Engineer: The target is a DUF6894 domain-containing protein from Alphaproteobacteria. Where does our 71-residue minibinder sit on it?

Target sequence: MPRFFLHQQTRTSRIDDPEGSDLPDLAAARGEAVRAARQLLAAALLEGVDPQGVGFEISDEWGCNLLYVAFRDVLPPSFCDPPVGTAW

Starting binder: QTIEIDDPAYRLTVRPESDPRHGRPNFIYVLRDRNGNVIAVGLIRMRAERASEDAVAERARAVAAQILAAQ

A model of the two together, with the target as the first chain:
């Protein structure tokens, strides 16, 4: 089973995932990154602070950069979209 | 089982976050300066068999050091 590393990208650095996760494919790794990002964002909201992160960088066990999951893209669409109807 | 880490330059709290999706423990950390202002909030991901209180605290201190060095 492939191993994927979900490194947290901040504005100024990268916080490494030292253990990684054994996941069946890249789509599963993306799903895990989305869930982890949502947990982090929920914690930041409860604290009333900017989480200081921009996303998760997904790498394989050879260090190749495979995919990036931006924190702003993991929110439900209604949080990010303009008001429904767009007439306002 | 919140872990409190009080350093001369910062304060760090770490608490477990249940994640039933995968059964894998996540730990939420909050890093504060000495005035109580939150500097960062984030996740520490560790396998359950490696997540002793001492191991989590060691990882959290390393993350705090990395964040502070990047400022």
């Amino acid at each position: 089973m492939p191993r994927f590393f979900l490194h947290q990208q901040t504005r100024t650095s990268r916080i490494d995932d030292p253990e990684g996760s054994d996941l069946p494919d890249l789509a599963a790794a993306r799903g895990e990154a989305v869930r982890a990002a949502r947990q982090l964002l929920a914690a930041a909201l409860l604290e009333g602070v900017d989480p200081q992160g921009v996303g998760f960088e997904i790498s394989d066990e050879w260090g190749c950069n495979l995919l990036y999951v931006a924190f702003r893209d993991v929110l439900p669409p209604s949080f990010c979209d303009p008001p429904v109807g767009t007439a306002w | 089982q919140t872990i409190e880490i009080d350093d001369p330059a910062y304060r760090l709290t770490v608490r477990p976050e249940s994640d039933p999706r995968h059964g894998r423990p996540n730990f939420i950390y909050v890093l504060r300066d000495r005035n109580g202002n939150v500097i960062a909030v984030g996740l520490i991901r560790m396998r359950a068999e490696r997540a002793s209180e001492d191991a989590v605290a060691e990882r959290a201190r390393a993350v705090a050091a990395q964040i502070l060095a990047a400022q």

Analyst: It covers a largely acidic loop, around target I15 to D22, and a helix face running from E32 to E47, with V49 and Q52 just beyond. All structures and binding effects here are computed predictions, with no laboratory measurement behind them.

Engineer: With the starting binder as the baseline, what does the substitution V41K do?

Analyst: Binder V41, in strand 4, rests against target A43. Predicted binding is greatly reduced. The variant cannot be placed reliably on the target, so there are no new contacts to read. A long, charged lysine probably fits poorly against this small nonpolar patch.

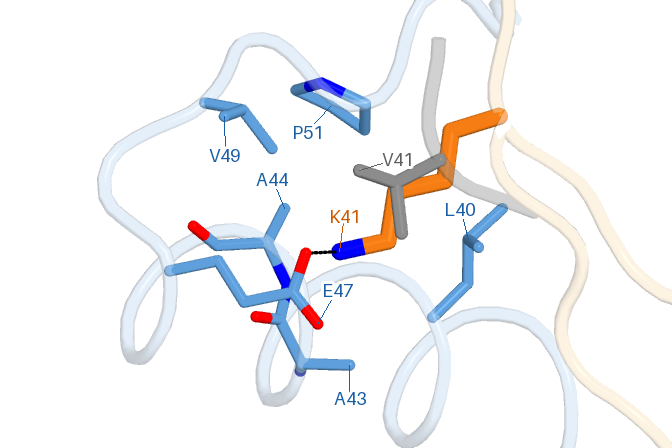
V41K, with the old side chain gray, the new one orange and target residues, including A43, A44 and V49, blue. Each close-up shows one of several predicted models, with close polar atoms joined by dashes; only those that persist from model to model count as bonds in the text.

Engineer: What about R47Y?

Analyst: Binder R47, also in strand 4, forms a salt bridge with target D22 and a backbone hydrogen bond to E19, but lies near the positive R3. Predicted binding is essentially unchanged, so arginine stays. Tyrosine keeps the backbone bond, leans on E19 and bonds to D22's backbone. Losing both an attraction and a repulsion may even out.

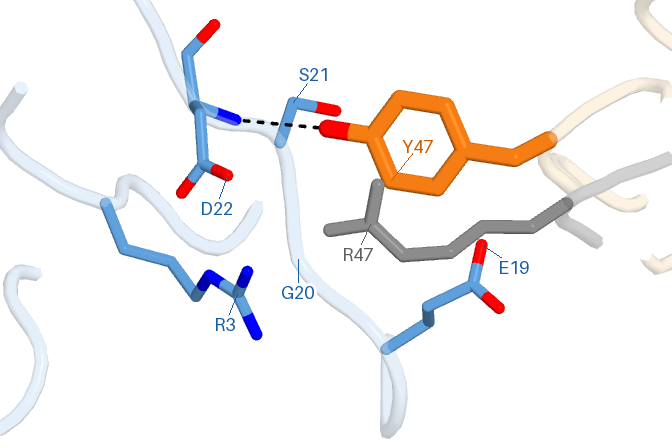
R47Y beside target R3, E19 and D22.

Engineer: How does R15L+D19N fare?

Analyst: Binder R15, in strand 2, only grazes target A43, and loop residue D19 has no lasting partner. The pair reduces predicted binding and is dropped. Neither new residue holds a target contact. Binder V41 trades its contact with target A43 for a backbone bond to Q8, and binder R59 loses its bond to target D16. The effect looks indirect, and neither substitution can be singled out.

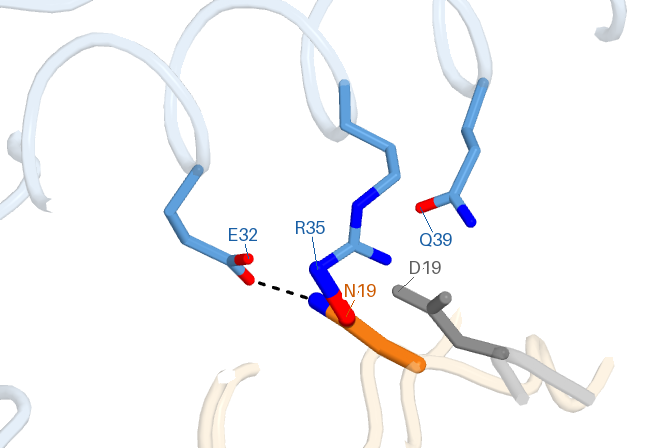
D19N with target E32, R35 and Q39.

Engineer: And R21Y?

Analyst: Binder R21 sits in a loop without a steady hold on the target. Predicted binding stays about level, and the baseline stands. Tyrosine lies against target E32 and R35, while binder I39 and A40 reach target Q52. Added contacts evidently need not bring a gain.

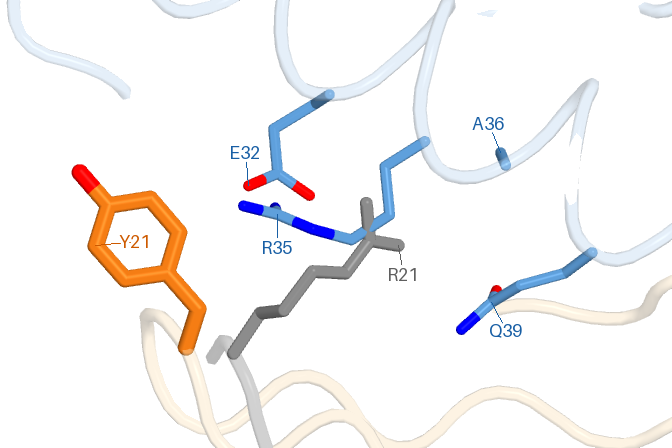
R21Y near target E32 and R35.

Engineer: What happens with V38P?

Analyst: Binder V38 is a loop residue touching target V49. There is no real change in predicted binding, so valine remains. Proline touches V49 too, as binder V41 now does. Another compact nonpolar residue seems able to do the same job.

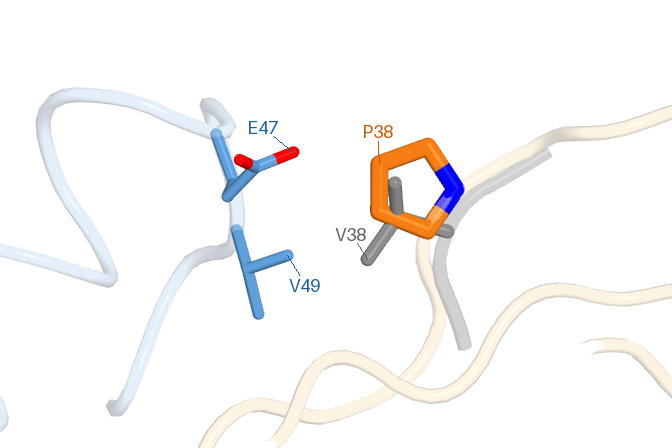
V38P with target E47 and V49.

Engineer: What comes of V38L+V41A+R45Q+R59E?

Analyst: Binder V38 and V41 meet target V49 and A43. Binder R45, in strand 4, bonds to target S21 and pairs with E32, while R59, in the binder's helix, contacts target P18 and the D16 backbone. Predicted binding is reduced, and the set is discarded. No dependable arrangement of the complex emerges. Removing positive charges and adding a negative one beside an acidic surface could contribute, but the individual effects cannot be separated.

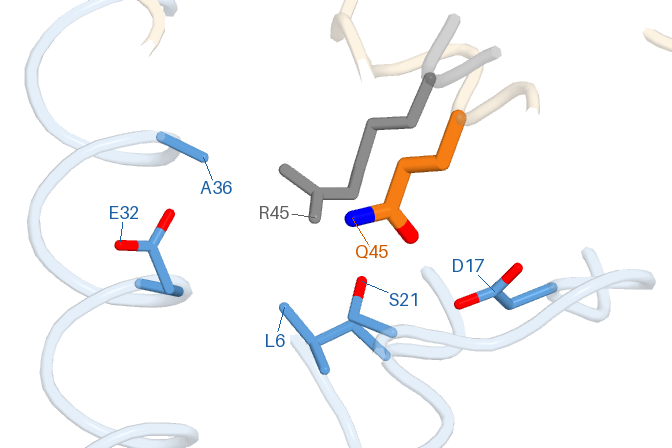
R45Q among target L6, S21 and E32.

Engineer: What does L31I do?

Analyst: Binder L31, in strand 3, has no consistent target contact. Predicted binding improves, making this the baseline. Isoleucine has no target partner either, but binder V41 gains contact with target V49 and a backbone-to-backbone hydrogen bond with Q52. Binder R45 reaches target L6, while binder V30 leaves target E47. Isoleucine's branching near the backbone suits strands and may adjust how the sheet sits.

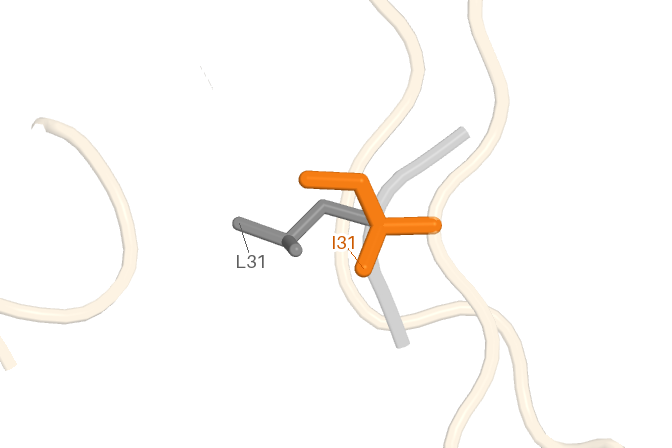
L31I, with no target residue near enough to be drawn.

Engineer: How about R24T+Y29F?

Analyst: Both are in strand 3. Binder R24 forms a salt bridge with target E19 and bonds to S21 and the G20 backbone, while Y29 brushes target I15 and Q52. Together the substitutions improve predicted binding, and both carry forward. T24 only skims G20 and S21, and F29 has no stable contact. Binder N26 and V30 meet target A36 and E47, though several polar links disappear, including binder V41's bond to Q52. These contacts don't readily explain the gain.

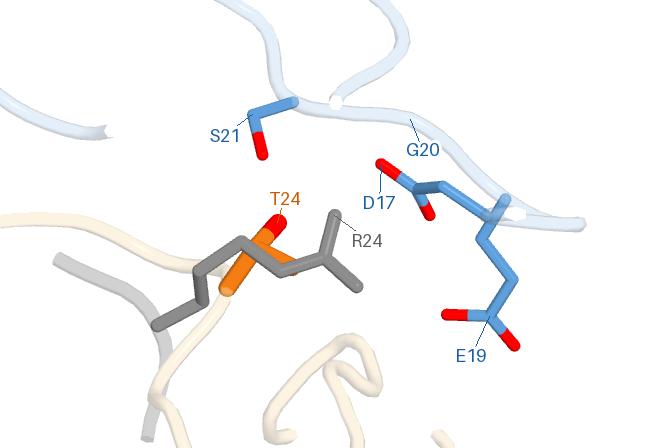
R24T beside target E19, G20 and S21.

Engineer: What if T24R follows on its own?

Analyst: Binder T24 has just that light contact with target G20 and S21. The reversal reduces predicted binding, so the baseline keeps threonine. Arginine rests on S21 without recovering its earlier bonds, and binder N26 loses target A36. In this background threonine is favored, perhaps because a long charged side chain lacking polar partners offers little.

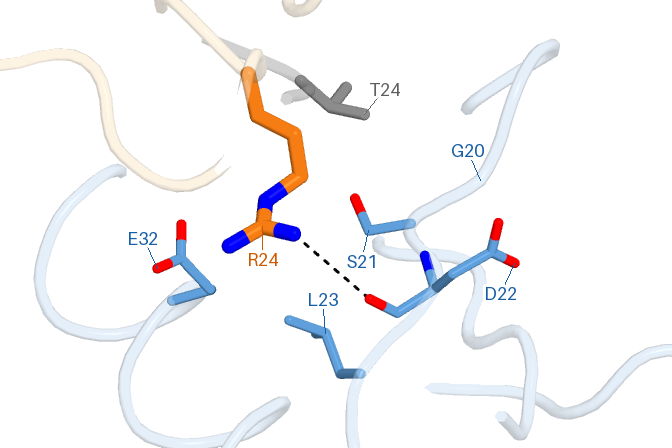
T24R with target G20, S21 and D22.

Engineer: And T24R+P25R+I39F+L43I?

Analyst: Binder T24 skims the same loop, and its neighbor P25 has no regular partner. In strand 4, I39 grazes target V49 and L43 sits against target A36 and L40. Predicted binding is improved, and the whole set enters the baseline.

I43 keeps those nonpolar contacts, R25 and F39 make no steady ones, and R24 touches target S21 and bonds to the G20 backbone, though near R3. Binder R21 and R32 form salt bridges with target E32 and E47, binder R45 loses its bridge to E32, and binder V41 regains target Q52. The companions may reshape the sheet to accommodate arginine at 24, but none earns individual credit.

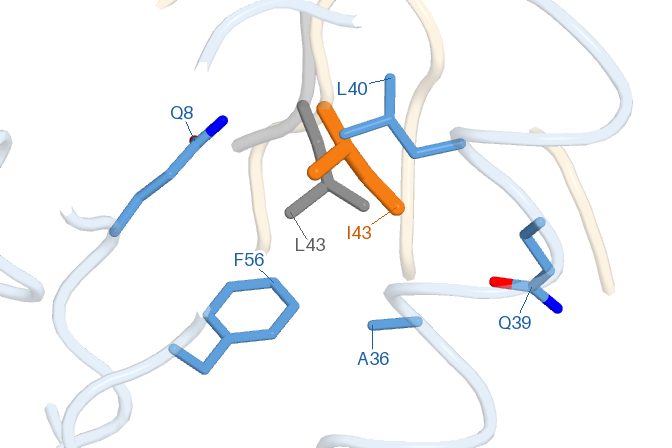
L43I facing target A36, L40 and F56.

Engineer: What is the effect of R25Y+F29Y+I31L+D54E?

Analyst: Binder R25, F29 and I31 in strand 3, and D54 in the helix, all lack persistent target contacts. Predicted binding is reduced, and the baseline holds. Of the new residues, only Y29 even brushes the target, at Q8 and I15. Binder R50 loses a salt bridge with target E19, while binder V30 gains target E47. Undoing the helpful L31I may contribute, although this round doesn't isolate it.

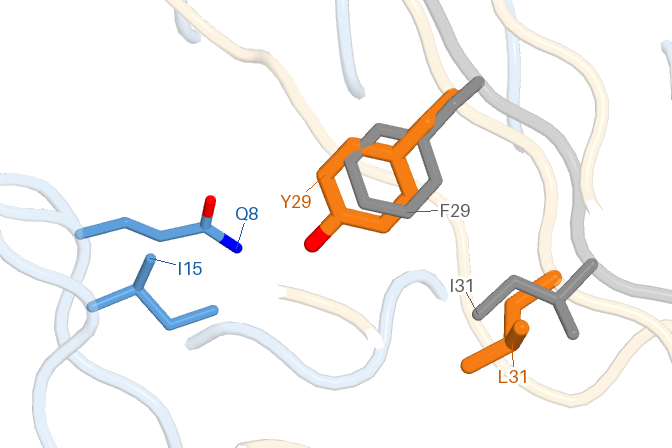
F29Y and I31L with target Q8 and I15.

Engineer: How does R21S turn out?

Analyst: Binder R21 now pairs with target E32 while lying against the like-charged R35. Predicted binding is about the same, so R21 is retained. Serine hydrogen-bonds to E32, and binder R45 swaps target L6 for a salt bridge with D17. Taken with the earlier tyrosine, this suggests a tolerant position.

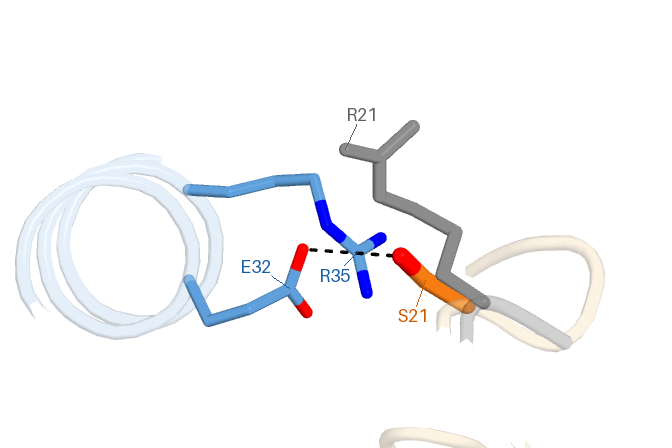
R21S beside target E32 and R35.

Engineer: What about I43M+R47Y?

Analyst: Binder I43 contacts target A36 and L40, and binder R47 lies along target E19, bonding through its backbone, with R3 nearby. This round leaves predicted binding effectively unchanged and isn't adopted. Methionine keeps both partners and adds target Q39. Tyrosine preserves the E19 contacts and bonds to the G20 backbone. Each probably conserves what matters: nonpolar bulk at 43 and a backbone bond at 47.

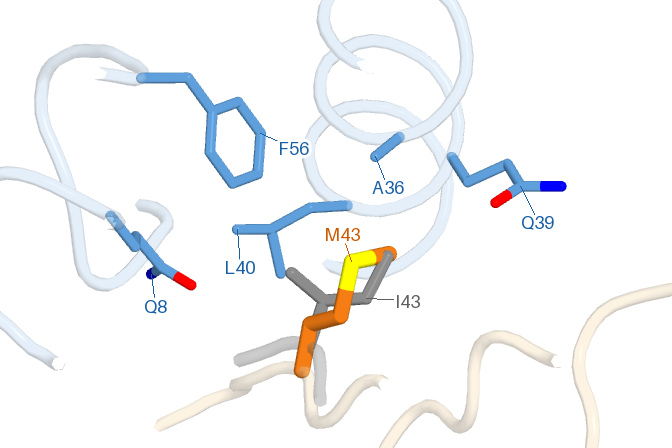
I43M near target A36, Q39 and L40.

Engineer: What does R45H do?

Analyst: Binder R45 currently touches target L6 and hydrogen-bonds to S21. With histidine, predicted binding improves, and this becomes the baseline. H45 settles against target F56. Binder R24 moves clear of target R3, forms a salt bridge with D17 and bonds to S21. The compact ring plausibly suits the aromatic F56 while leaving R24 room to engage the loop.

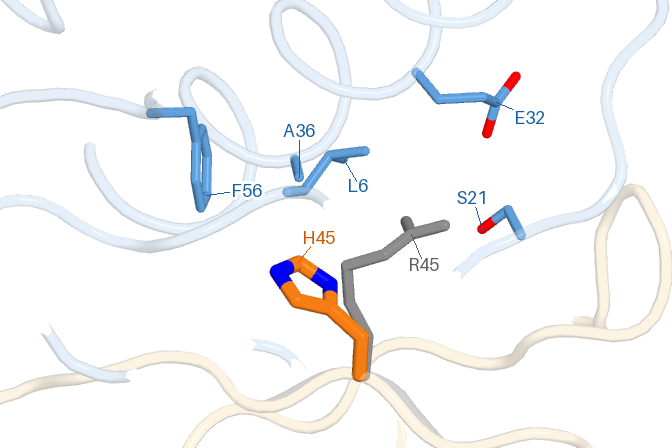
R45H among target L6, S21 and F56.

Engineer: And V38Y?

Analyst: Binder V38 now nestles against target E47 and V49. Predicted binding is sharply reduced, so valine stays. Tyrosine touches and hydrogen-bonds to E47 but gives up V49, and binder Q66 loses its bond to the target R14 backbone. Since proline was tolerated, the large ring may be too bulky for this spot.

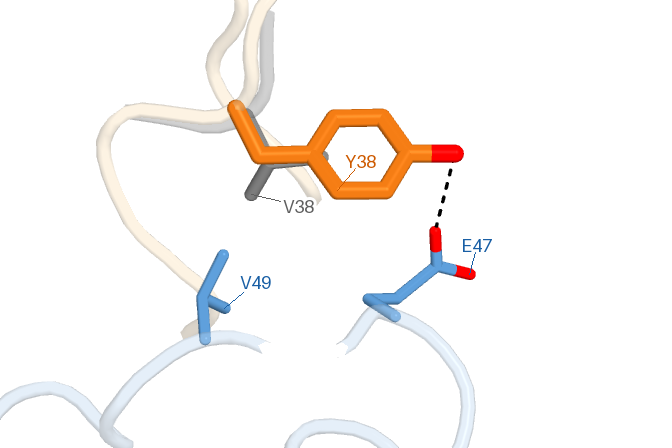
V38Y with target E47 and V49.

Engineer: What happens with R24L+R59Q?

Analyst: Binder R24 engages target D17, G20 and S21, while binder R59 bonds to the target D16 backbone and rests on P18. The result is a large reduction in predicted binding, and neither substitution is kept. L24 touches target S21 and L23 without polar bonds, and Q59 scarcely reaches P18 and E19. Farther away, binder R32 and V41 lose their links to target E47 and Q52. Taking both arginines from the acidic loop likely loosens the fit, though the share of each is unknown.

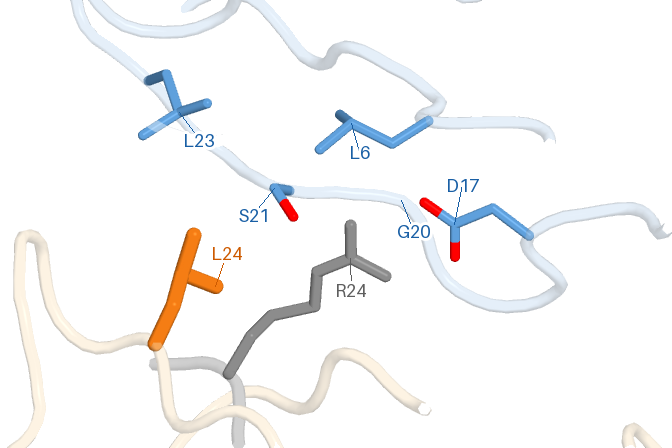
R24L beside target D17, S21 and L23.

Engineer: Which design is best overall, then?

Analyst: The one carrying P25R+Y29F+L31I+I39F+L43I+R45H. Its predicted binding is greatly improved over the start, and its interface is modelled with confidence.

Final binder: QTIEIDDPAYRLTVRPESDPRHGRRNFIFVIRDRNGNVFAVGIIHMRAERASEDAVAERARAVAAQILAAQ

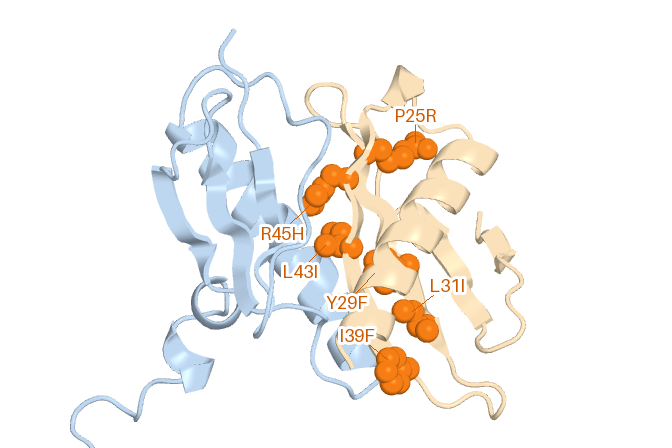
The final complex, with the target pale blue, the binder pale orange and side chains that differ from the start as orange spheres.

Engineer: What does this target want from a binder?

Analyst: The predictions favor modest nonpolar side chains along the target helix and the loop after it: binder I28 and V41 at target A43, binder I43 at target A36 and L40, and valine or proline at binder 38 against target V49. Histidine is preferred to arginine at binder 45, beside target F56, and isoleucine at binder 31 appears to help indirectly.

Around that core, the favored design pairs binder R32 with target E47 and covers target I15 with binder V63 and I67. It meets the acidic loop with binder R24, R50 and R59, although arginine's value at 24 depends on its surroundings. Binder positions 21 and 47 tolerate the alternatives tried. The predictions argue against lysine at 41, a bulky ring at 38, and removing the arginines at 24 and 59 together.